Substitutions in a nanobody designed against YoeB

The target was the putative mRNA interferase YoeB from Bacteroidota.

Target sequence: MEKYSVIILPEAQKDIRKISKSGDKSSLLKIEKMIVELAFHPYEGTGKPEKLKHNYSGYWSRRINKKDRLVYKVEEEIVTVFVVSALGHYEER

Starting nanobody, numbered sequentially along the chain: QVQLVESGGGLVQPGGSLRLSCAASGFTFSKYFMTWVRQAPGKGPEWIAVISKDGLTDRTDSTKGRFTISRDNAKNTLYLQMTSLKPEDTALYYCAKFDLNSEGGLLPYRGPGTQVTVSS

Predicted starting complex, target first:
């Protein structure tokens, strides 16, 4: 069975819904694949997993498409991955 | 309640082919992405392929393109077509779906699996 519990936080759920509603089926498939991978192996796989630098202990990102990244935190002490976001903050633009 | 029941496994010679089936009930099959996962003796589970609700697919590189996931939404059935089977493919094969609970937690549902044994 999977190694990690995965929790998709409210902001990430909202971001994924935006991608789903946009009709971008390939990005949605990639997210679905990544979520499965996070449960099995959070540090490797789809989207070139990349550890975030400076003051972001345990935070990682993976590329969804040209503009969007999946950001998640791996909490090894409780064997849990928290998916934090999947889009940039468009309202700032 | 969600039920997933795999079938189509068995003993096969190297180079052979098998088609695994996964019968789904208890949920609206056509609305969910589905996956295949395998577990070989003494090893951790390995996901193999994913298919979206719209029929888009992807798969693990480890099977070298020999396995193809597909679905028939009219029959509530998921398939895995396996070709060029090798002894290393010997494993228990499961289909799985994932739900979200009210806290955003990912909830996996899987069947009991079907055994594939590639003779040595």
């Amino acid at each position: 069975m999977e190694k990690y519990s995965v929790i998709i936080l409210p902001e990430a759920q909202k971001d994924i819904r935006k991608i789903s509603k946009s009709g971008d089926k390939s990005s949605l498939l990639k997210i679905e694949k990544m979520i499965v991978e996070l449960a099995f192996h959070p540090y490797e796989g789809t989207g070139k997993p990349e550890k975030l630098k400076h003051n972001y202990s345990g935070y990682w990102s993976r590329r969804i498409n040209k503009k969007d990244r999946l950001v998640y935190k791996v909490e090894e002490e409780i064997v849990t991955v928290f998916v934090v976001s999947a889009l940039g903050h468009y309202e700032e633009r | 309640q969600v039920q997933l029941v795999e079938s189509g496994g068995g003993l096969v010679q190297p180079g052979g082919s098998l088609r695994l089936s996964c019968a789904a009930s208890g949920f609206t099959f056509s609305k969910y992405f589905m996956t295949w996962v395998r577990q070989a003796p003494g090893k951790g589970p390995e996901w193999i392929a994913v298919i979206s609700k719209d029929g888009l697919t992807d798969r693990t590189d480890s099977t070298k393109g020999r396995f193809t996931i597909s679905r028939d939404n009219a029959k509530n059935t998921l398939y895995l077509q396996m070709t060029s089977l090798k002894p290393e493919d010997t494993a228990l094969y499961y289909c799985a779906k994932f739900d979200l609970n009210s806290e955003g937690g990912l909830l996996p549902y899987r069947g009991p699996g079907t055994q594939v044994t590639v003779s040595s």

All structures and binding effects described here were predicted by computation, and none was measured.

In round 1, the CDR2 substitution L56D was predicted to be strongly deleterious. The leucine had rested against target K25, and the variant could not be placed reliably on the target. Although aspartate can pair with lysine, this site may have depended on nonpolar contact with the lysine's hydrocarbon stem. The starting design was kept.

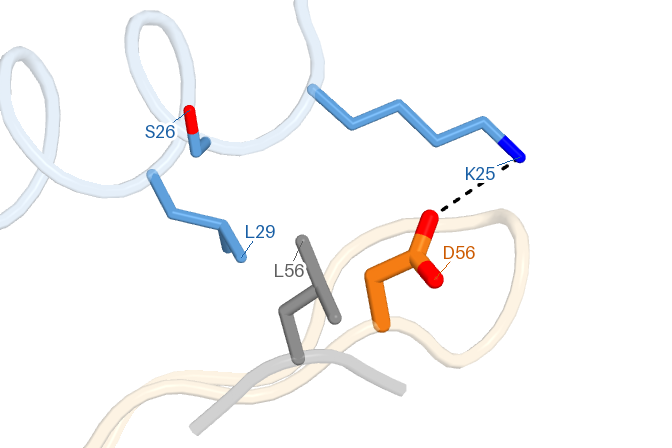
L56D beside target K25, S26 and L29, with the old side chain in gray, the new one in orange and target residues in blue. Only one of the repeated predictions is pictured each time, with dashes for its possible hydrogen bonds; some don't hold up in repeat predictions, and the text doesn't count them.

Round 2 introduced F33P/N101Y, which gave a large predicted gain and became the best design so far. In CDR3, N101 had made no persistent contact, whereas Y101 lay against the target's helical residues Q13, I16 and R17. In CDR1, proline kept the contact with target E32 but gave up V36. Elsewhere, binder W47 gained target F40, and binder G104 lost its backbone hydrogen bond to target I8. The broad tyrosine ring plausibly helped, but its effect was not separated from the proline's.

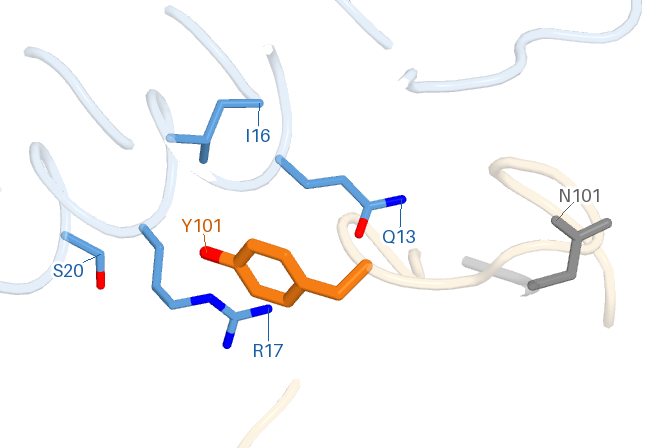
N101Y with target Q13, I16, R17 and S20, the old binder superimposed on the new pose.

Predicted affinity decreased with L100I in round 3, and leucine was retained. This CDR3 side chain exchanged target I8 for I16 and I35, while the neighboring binder Y101 lost target Q13. Branching closer to the backbone may have altered how the loop sat on this nonpolar patch.

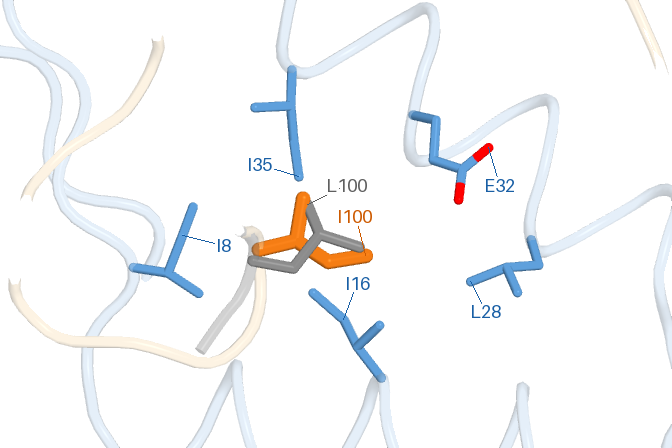
L100I among target I8, I16, L28, E32 and I35.

In round 4, S52G/Y101F made the modelled interaction much weaker and was discarded. Binder position 52 still only grazed target L29 and E32, and F101 kept the tyrosine's packing partners. However, hydrogen bonds from binder W47 to target H41 and from the binder L106 backbone to target V6 disappeared. Each substitution removed a hydroxyl group, but the local contacts did not reveal which mattered.

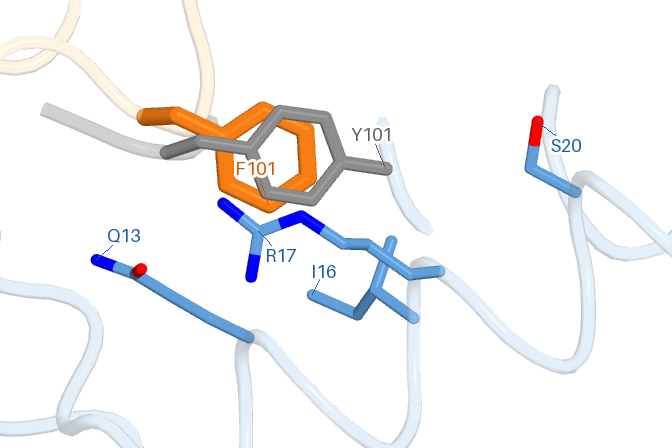
Y101F with target Q13, I16, R17 and S20.

L107H, in round 5, was predicted to be neutral and was not adopted. The CDR3 leucine had only brushed target E2, A39 and F40, whereas histidine settled against E2. Any benefit may have been offset next door, where binder L106 lost its packing and backbone hydrogen bond with target V6.

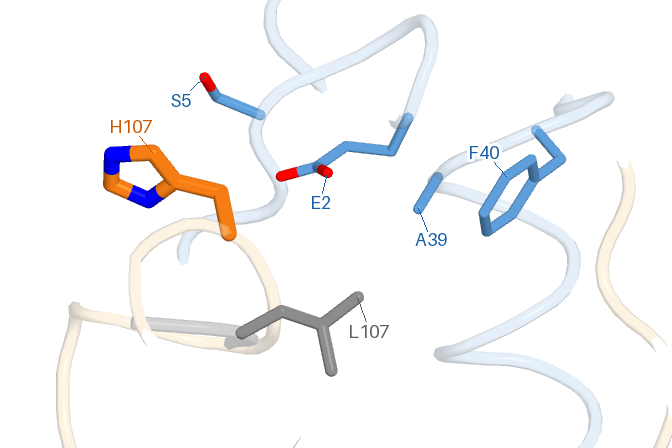
L107H near target E2, S5, A39 and F40.

Round 6 tested T35R, which produced a large predicted loss and was dropped. The CDR1 threonine had lain at the edge of target V36, and the arginine variant had no dependable binding pose. A long, charged side chain probably fitted poorly beside this nonpolar residue.

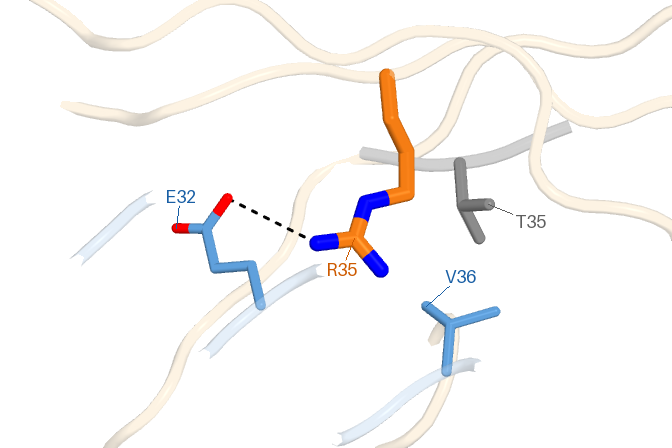
T35R with target E32 and V36.

The round 7 variant, D58F/F98Y, was predicted to bind far more weakly and was set aside. Binder D58 had formed a salt bridge with target K33, and binder F98 had covered target E32 and V36. The new complex was too uncertain to interpret, so the missing charge, the added hydroxyl or both could have been responsible.

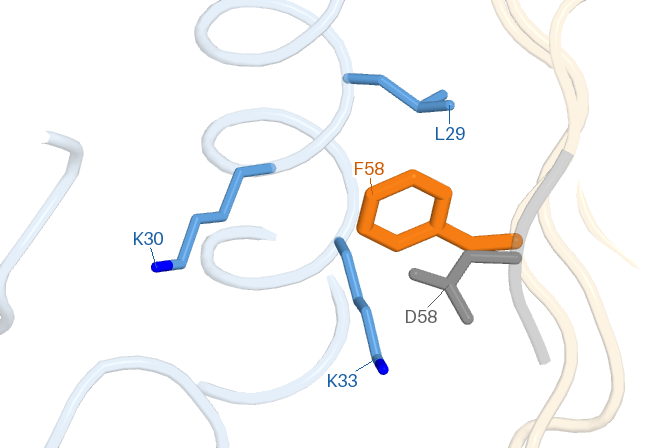
D58F near target L29, K30 and K33.

In round 8, G105D increased predicted affinity and was carried forward. The CDR3 glycine had scarcely reached target V6, whereas aspartate lay against target S5 and hydrogen-bonded to the V6 backbone. A backbone hydrogen bond also appeared from binder S102 to target Q13. A short polar side chain seemed to help fasten the loop to the target strand.

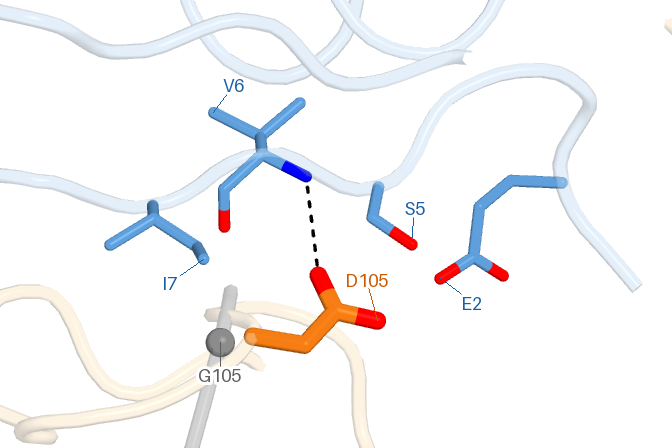
G105D beside target E2, S5, V6 and I7.

G104E/L107D was predicted to be deleterious in round 9 and was not kept. Binder position 104 stayed marginal to target V6, while position 107 went from a slight contact with target A39 to a salt bridge with target K3. Binder S102 lost its hydrogen bond to target Q13. Crowding more negative charge into an already acidic loop may have outweighed the new ion pair.

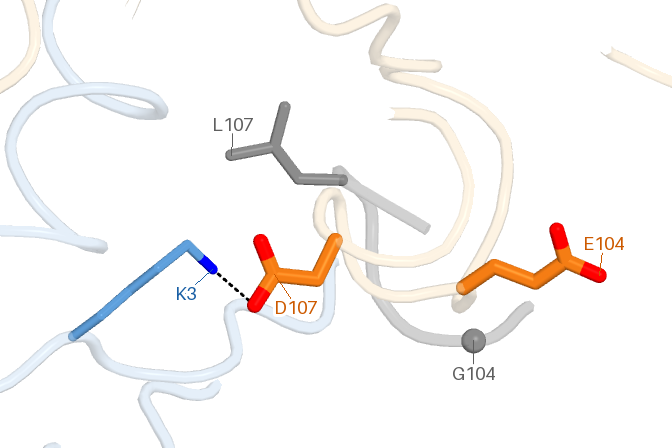
L107D and G104E with target K3, the old binder superimposed on the new pose.

Round 10 combined P33F/E103A, a large predicted loss that left the best design so far unchanged. Binder P33 had rested on target E32, and binder E103 had skimmed target I7 and Q13. No reliable pose emerged. The result was compatible with a preference for proline at position 33, although removing the glutamate could also have contributed.

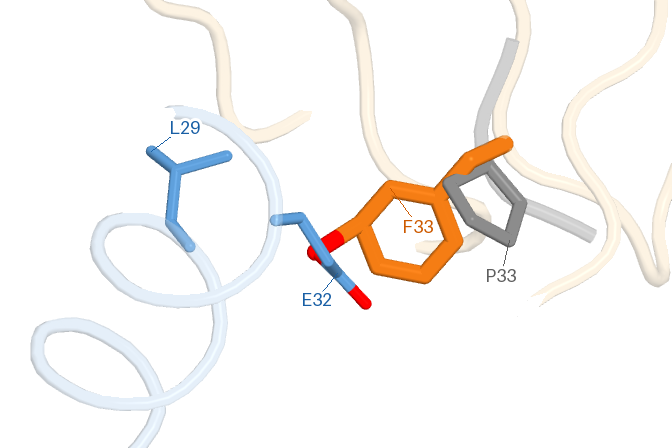
P33F with target L29 and E32.

With S52Y/D105T in round 11, predicted affinity fell sharply, and the pair was rejected. Binder S52 had sat just beside target L29 and E32, and binder D105 had engaged target S5 and the V6 backbone. The variant's placement was uncertain. Tyrosine may have crowded the helix, or the branched threonine may have suited the strand poorly.

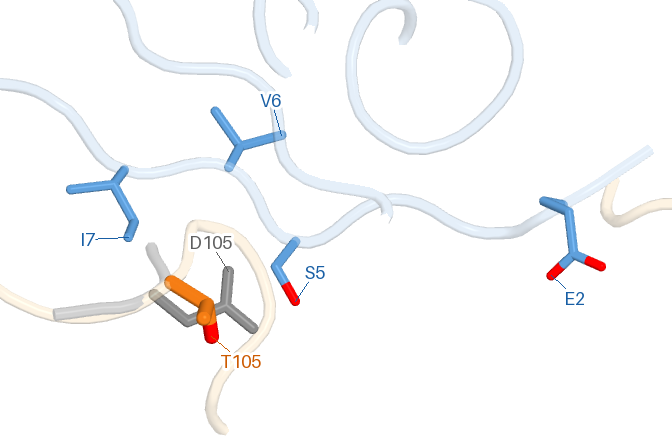
D105T beside target E2, S5, V6 and I7.

In round 12, S52G/T57S left the modelled interaction essentially unchanged and was not adopted. Both CDR2 positions remained peripheral, G52 near target E32 and S57 near target L29. Binder V50 gained target E32 and V36, while binder L56 lost target L29. This tolerance of glycine pointed toward Y101F as the source of the round 4 loss, although the backgrounds differed.

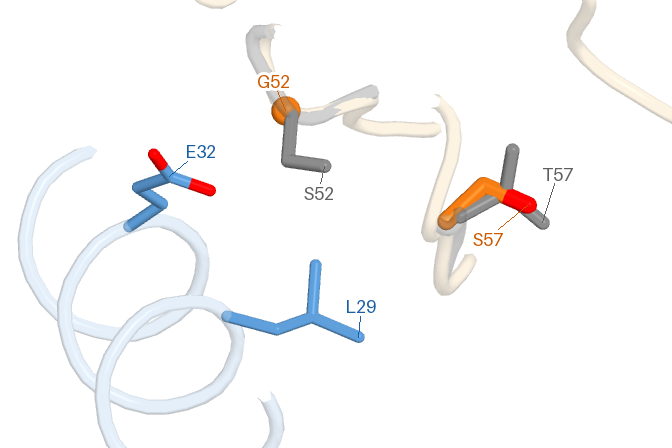
S52G and T57S with target L29 and E32.

F98S/L107W, in round 13, was predicted to be strongly deleterious and was discarded. Serine lost the phenylalanine's contacts with target E32 and V36 and made no lasting ones of its own. Tryptophan reached target V36 and A39, where leucine had only brushed A39. Added bulk at position 107 apparently could not stand in for the ring at position 98, though neither change was tested alone.

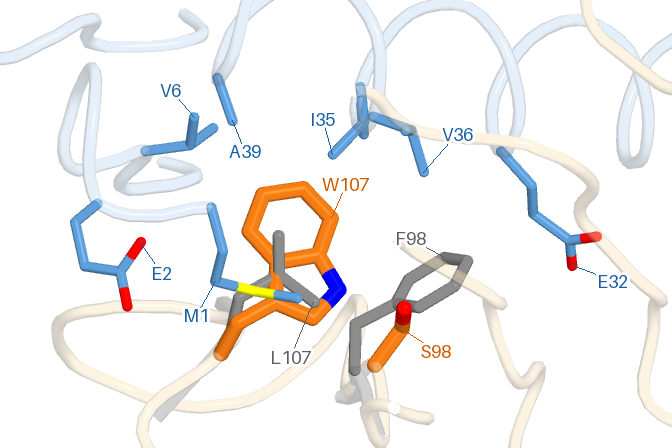
L107W and F98S with target M1, E2, V6, E32, I35, V36 and A39.

Round 14 tested T57E/G104F, which was predicted to be neutral and was not retained. Before and after, binder position 57 hardly met target L29, and position 104 only skirted target V6 and I7. Both sites seemed peripheral enough to accept very different side chains.

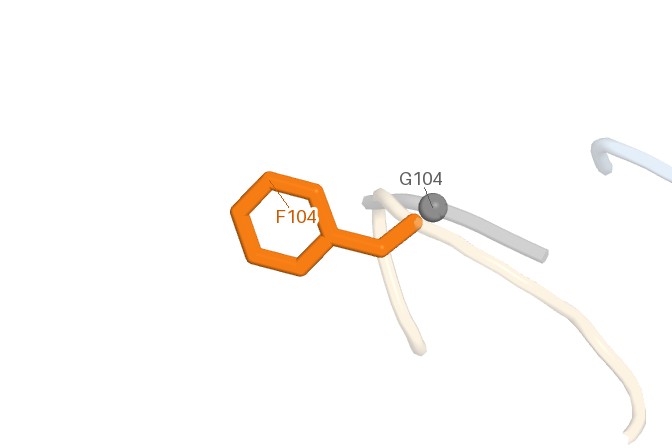
G104F, with no target residue near enough to be drawn.

Predicted affinity held about level with D105N in round 15, so aspartate stayed. Asparagine preserved the contact with target S5 and the hydrogen bond to the V6 backbone, and added a hydrogen bond to target E2. Shape and hydrogen bonding therefore appeared to matter more here than negative charge.

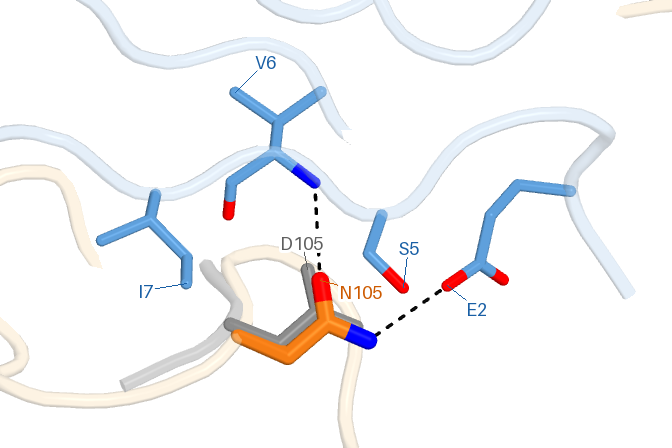
D105N beside target E2, S5, V6 and I7.

In round 16, R59E/F98K greatly weakened the modelled interaction and was dropped. Binder R59 had made only glancing contact with target K33, whereas binder F98 had lain on target E32 and V36. The variant yielded no trustworthy pose. Lysine might have paired with E32, but was probably a poor replacement for a ring over V36. A cost from R59E could not be excluded.

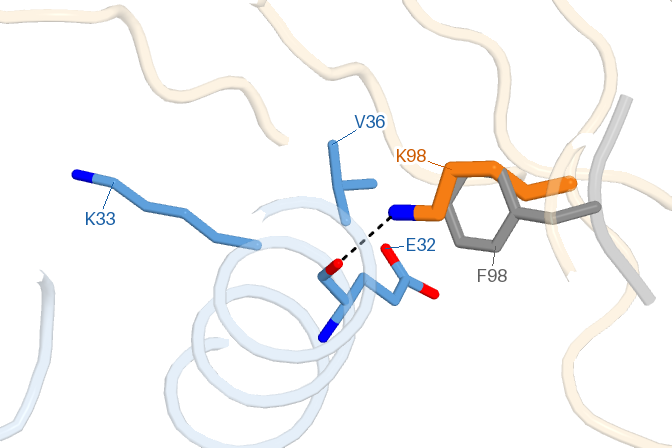
F98K with target E32, K33 and V36.

The round 17 variant, T57S/L106T, was predicted to bind more tightly and became the best design so far. Binder position 57 remained at the fringe of target L29. At position 106, threonine traded the leucine's packing against target V6 and I35 for I8, kept the backbone pairing with V6, and added a hydrogen bond to the V6 backbone. Binder V50 gained target E32, and binder L56 lost target L29. Because T57S had been part of a neutral pair in round 12, the threonine hydroxyl at position 106 was the likelier contributor, though L106T was not isolated.

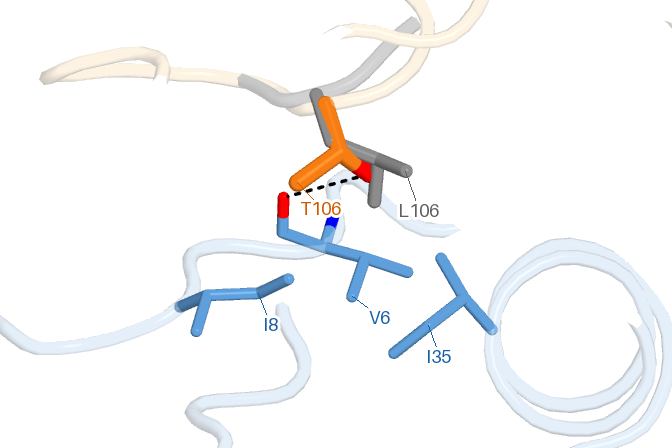
L106T with target V6, I8 and I35.

The best design overall carried F33P/T57S/N101Y/G105D/L106T. It had a confidently modelled interface and was predicted to bind far more tightly than the starting nanobody.

Final sequence: QVQLVESGGGLVQPGGSLRLSCAASGFTFSKYPMTWVRQAPGKGPEWIAVISKDGLSDRTDSTKGRFTISRDNAKNTLYLQMTSLKPEDTALYYCAKFDLYSEGDTLPYRGPGTQVTVSS

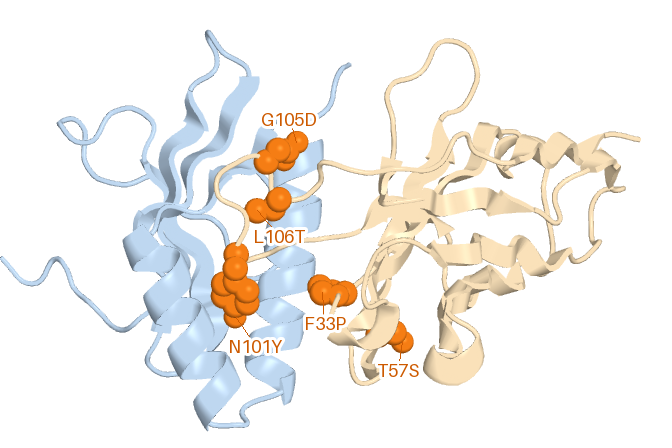
The whole final complex, with the target in pale blue, the binder in pale orange and side chains that differ from the start as orange spheres.

Taken together, the predictions favored a binder that covered the target's helical surface while hydrogen-bonding to its strand at V6. In CDR3, this meant phenylalanine at 98 over target E32, I35 and V36, leucine at 100 against target I8, and tyrosine at 101 across target Q13, I16 and R17. Short polar residues suited the strand, with aspartate or asparagine at 105 and probably threonine at 106. In the other loops, the favored design placed P33 on target E32, a nonpolar L56 on target K25, and acidic D54 and D58 opposite target K25 and K33. Framework V37, P45 and W47 covered target F40 but were never varied.

Binder position 57 appeared permissive. The predictions disfavored aspartate at 56, arginine at 35 and isoleucine at 100, as well as every paired substitution that replaced P33, D58, F98 or Y101. An added contact or salt bridge at position 107 brought no predicted gain in variants that gave up contacts elsewhere.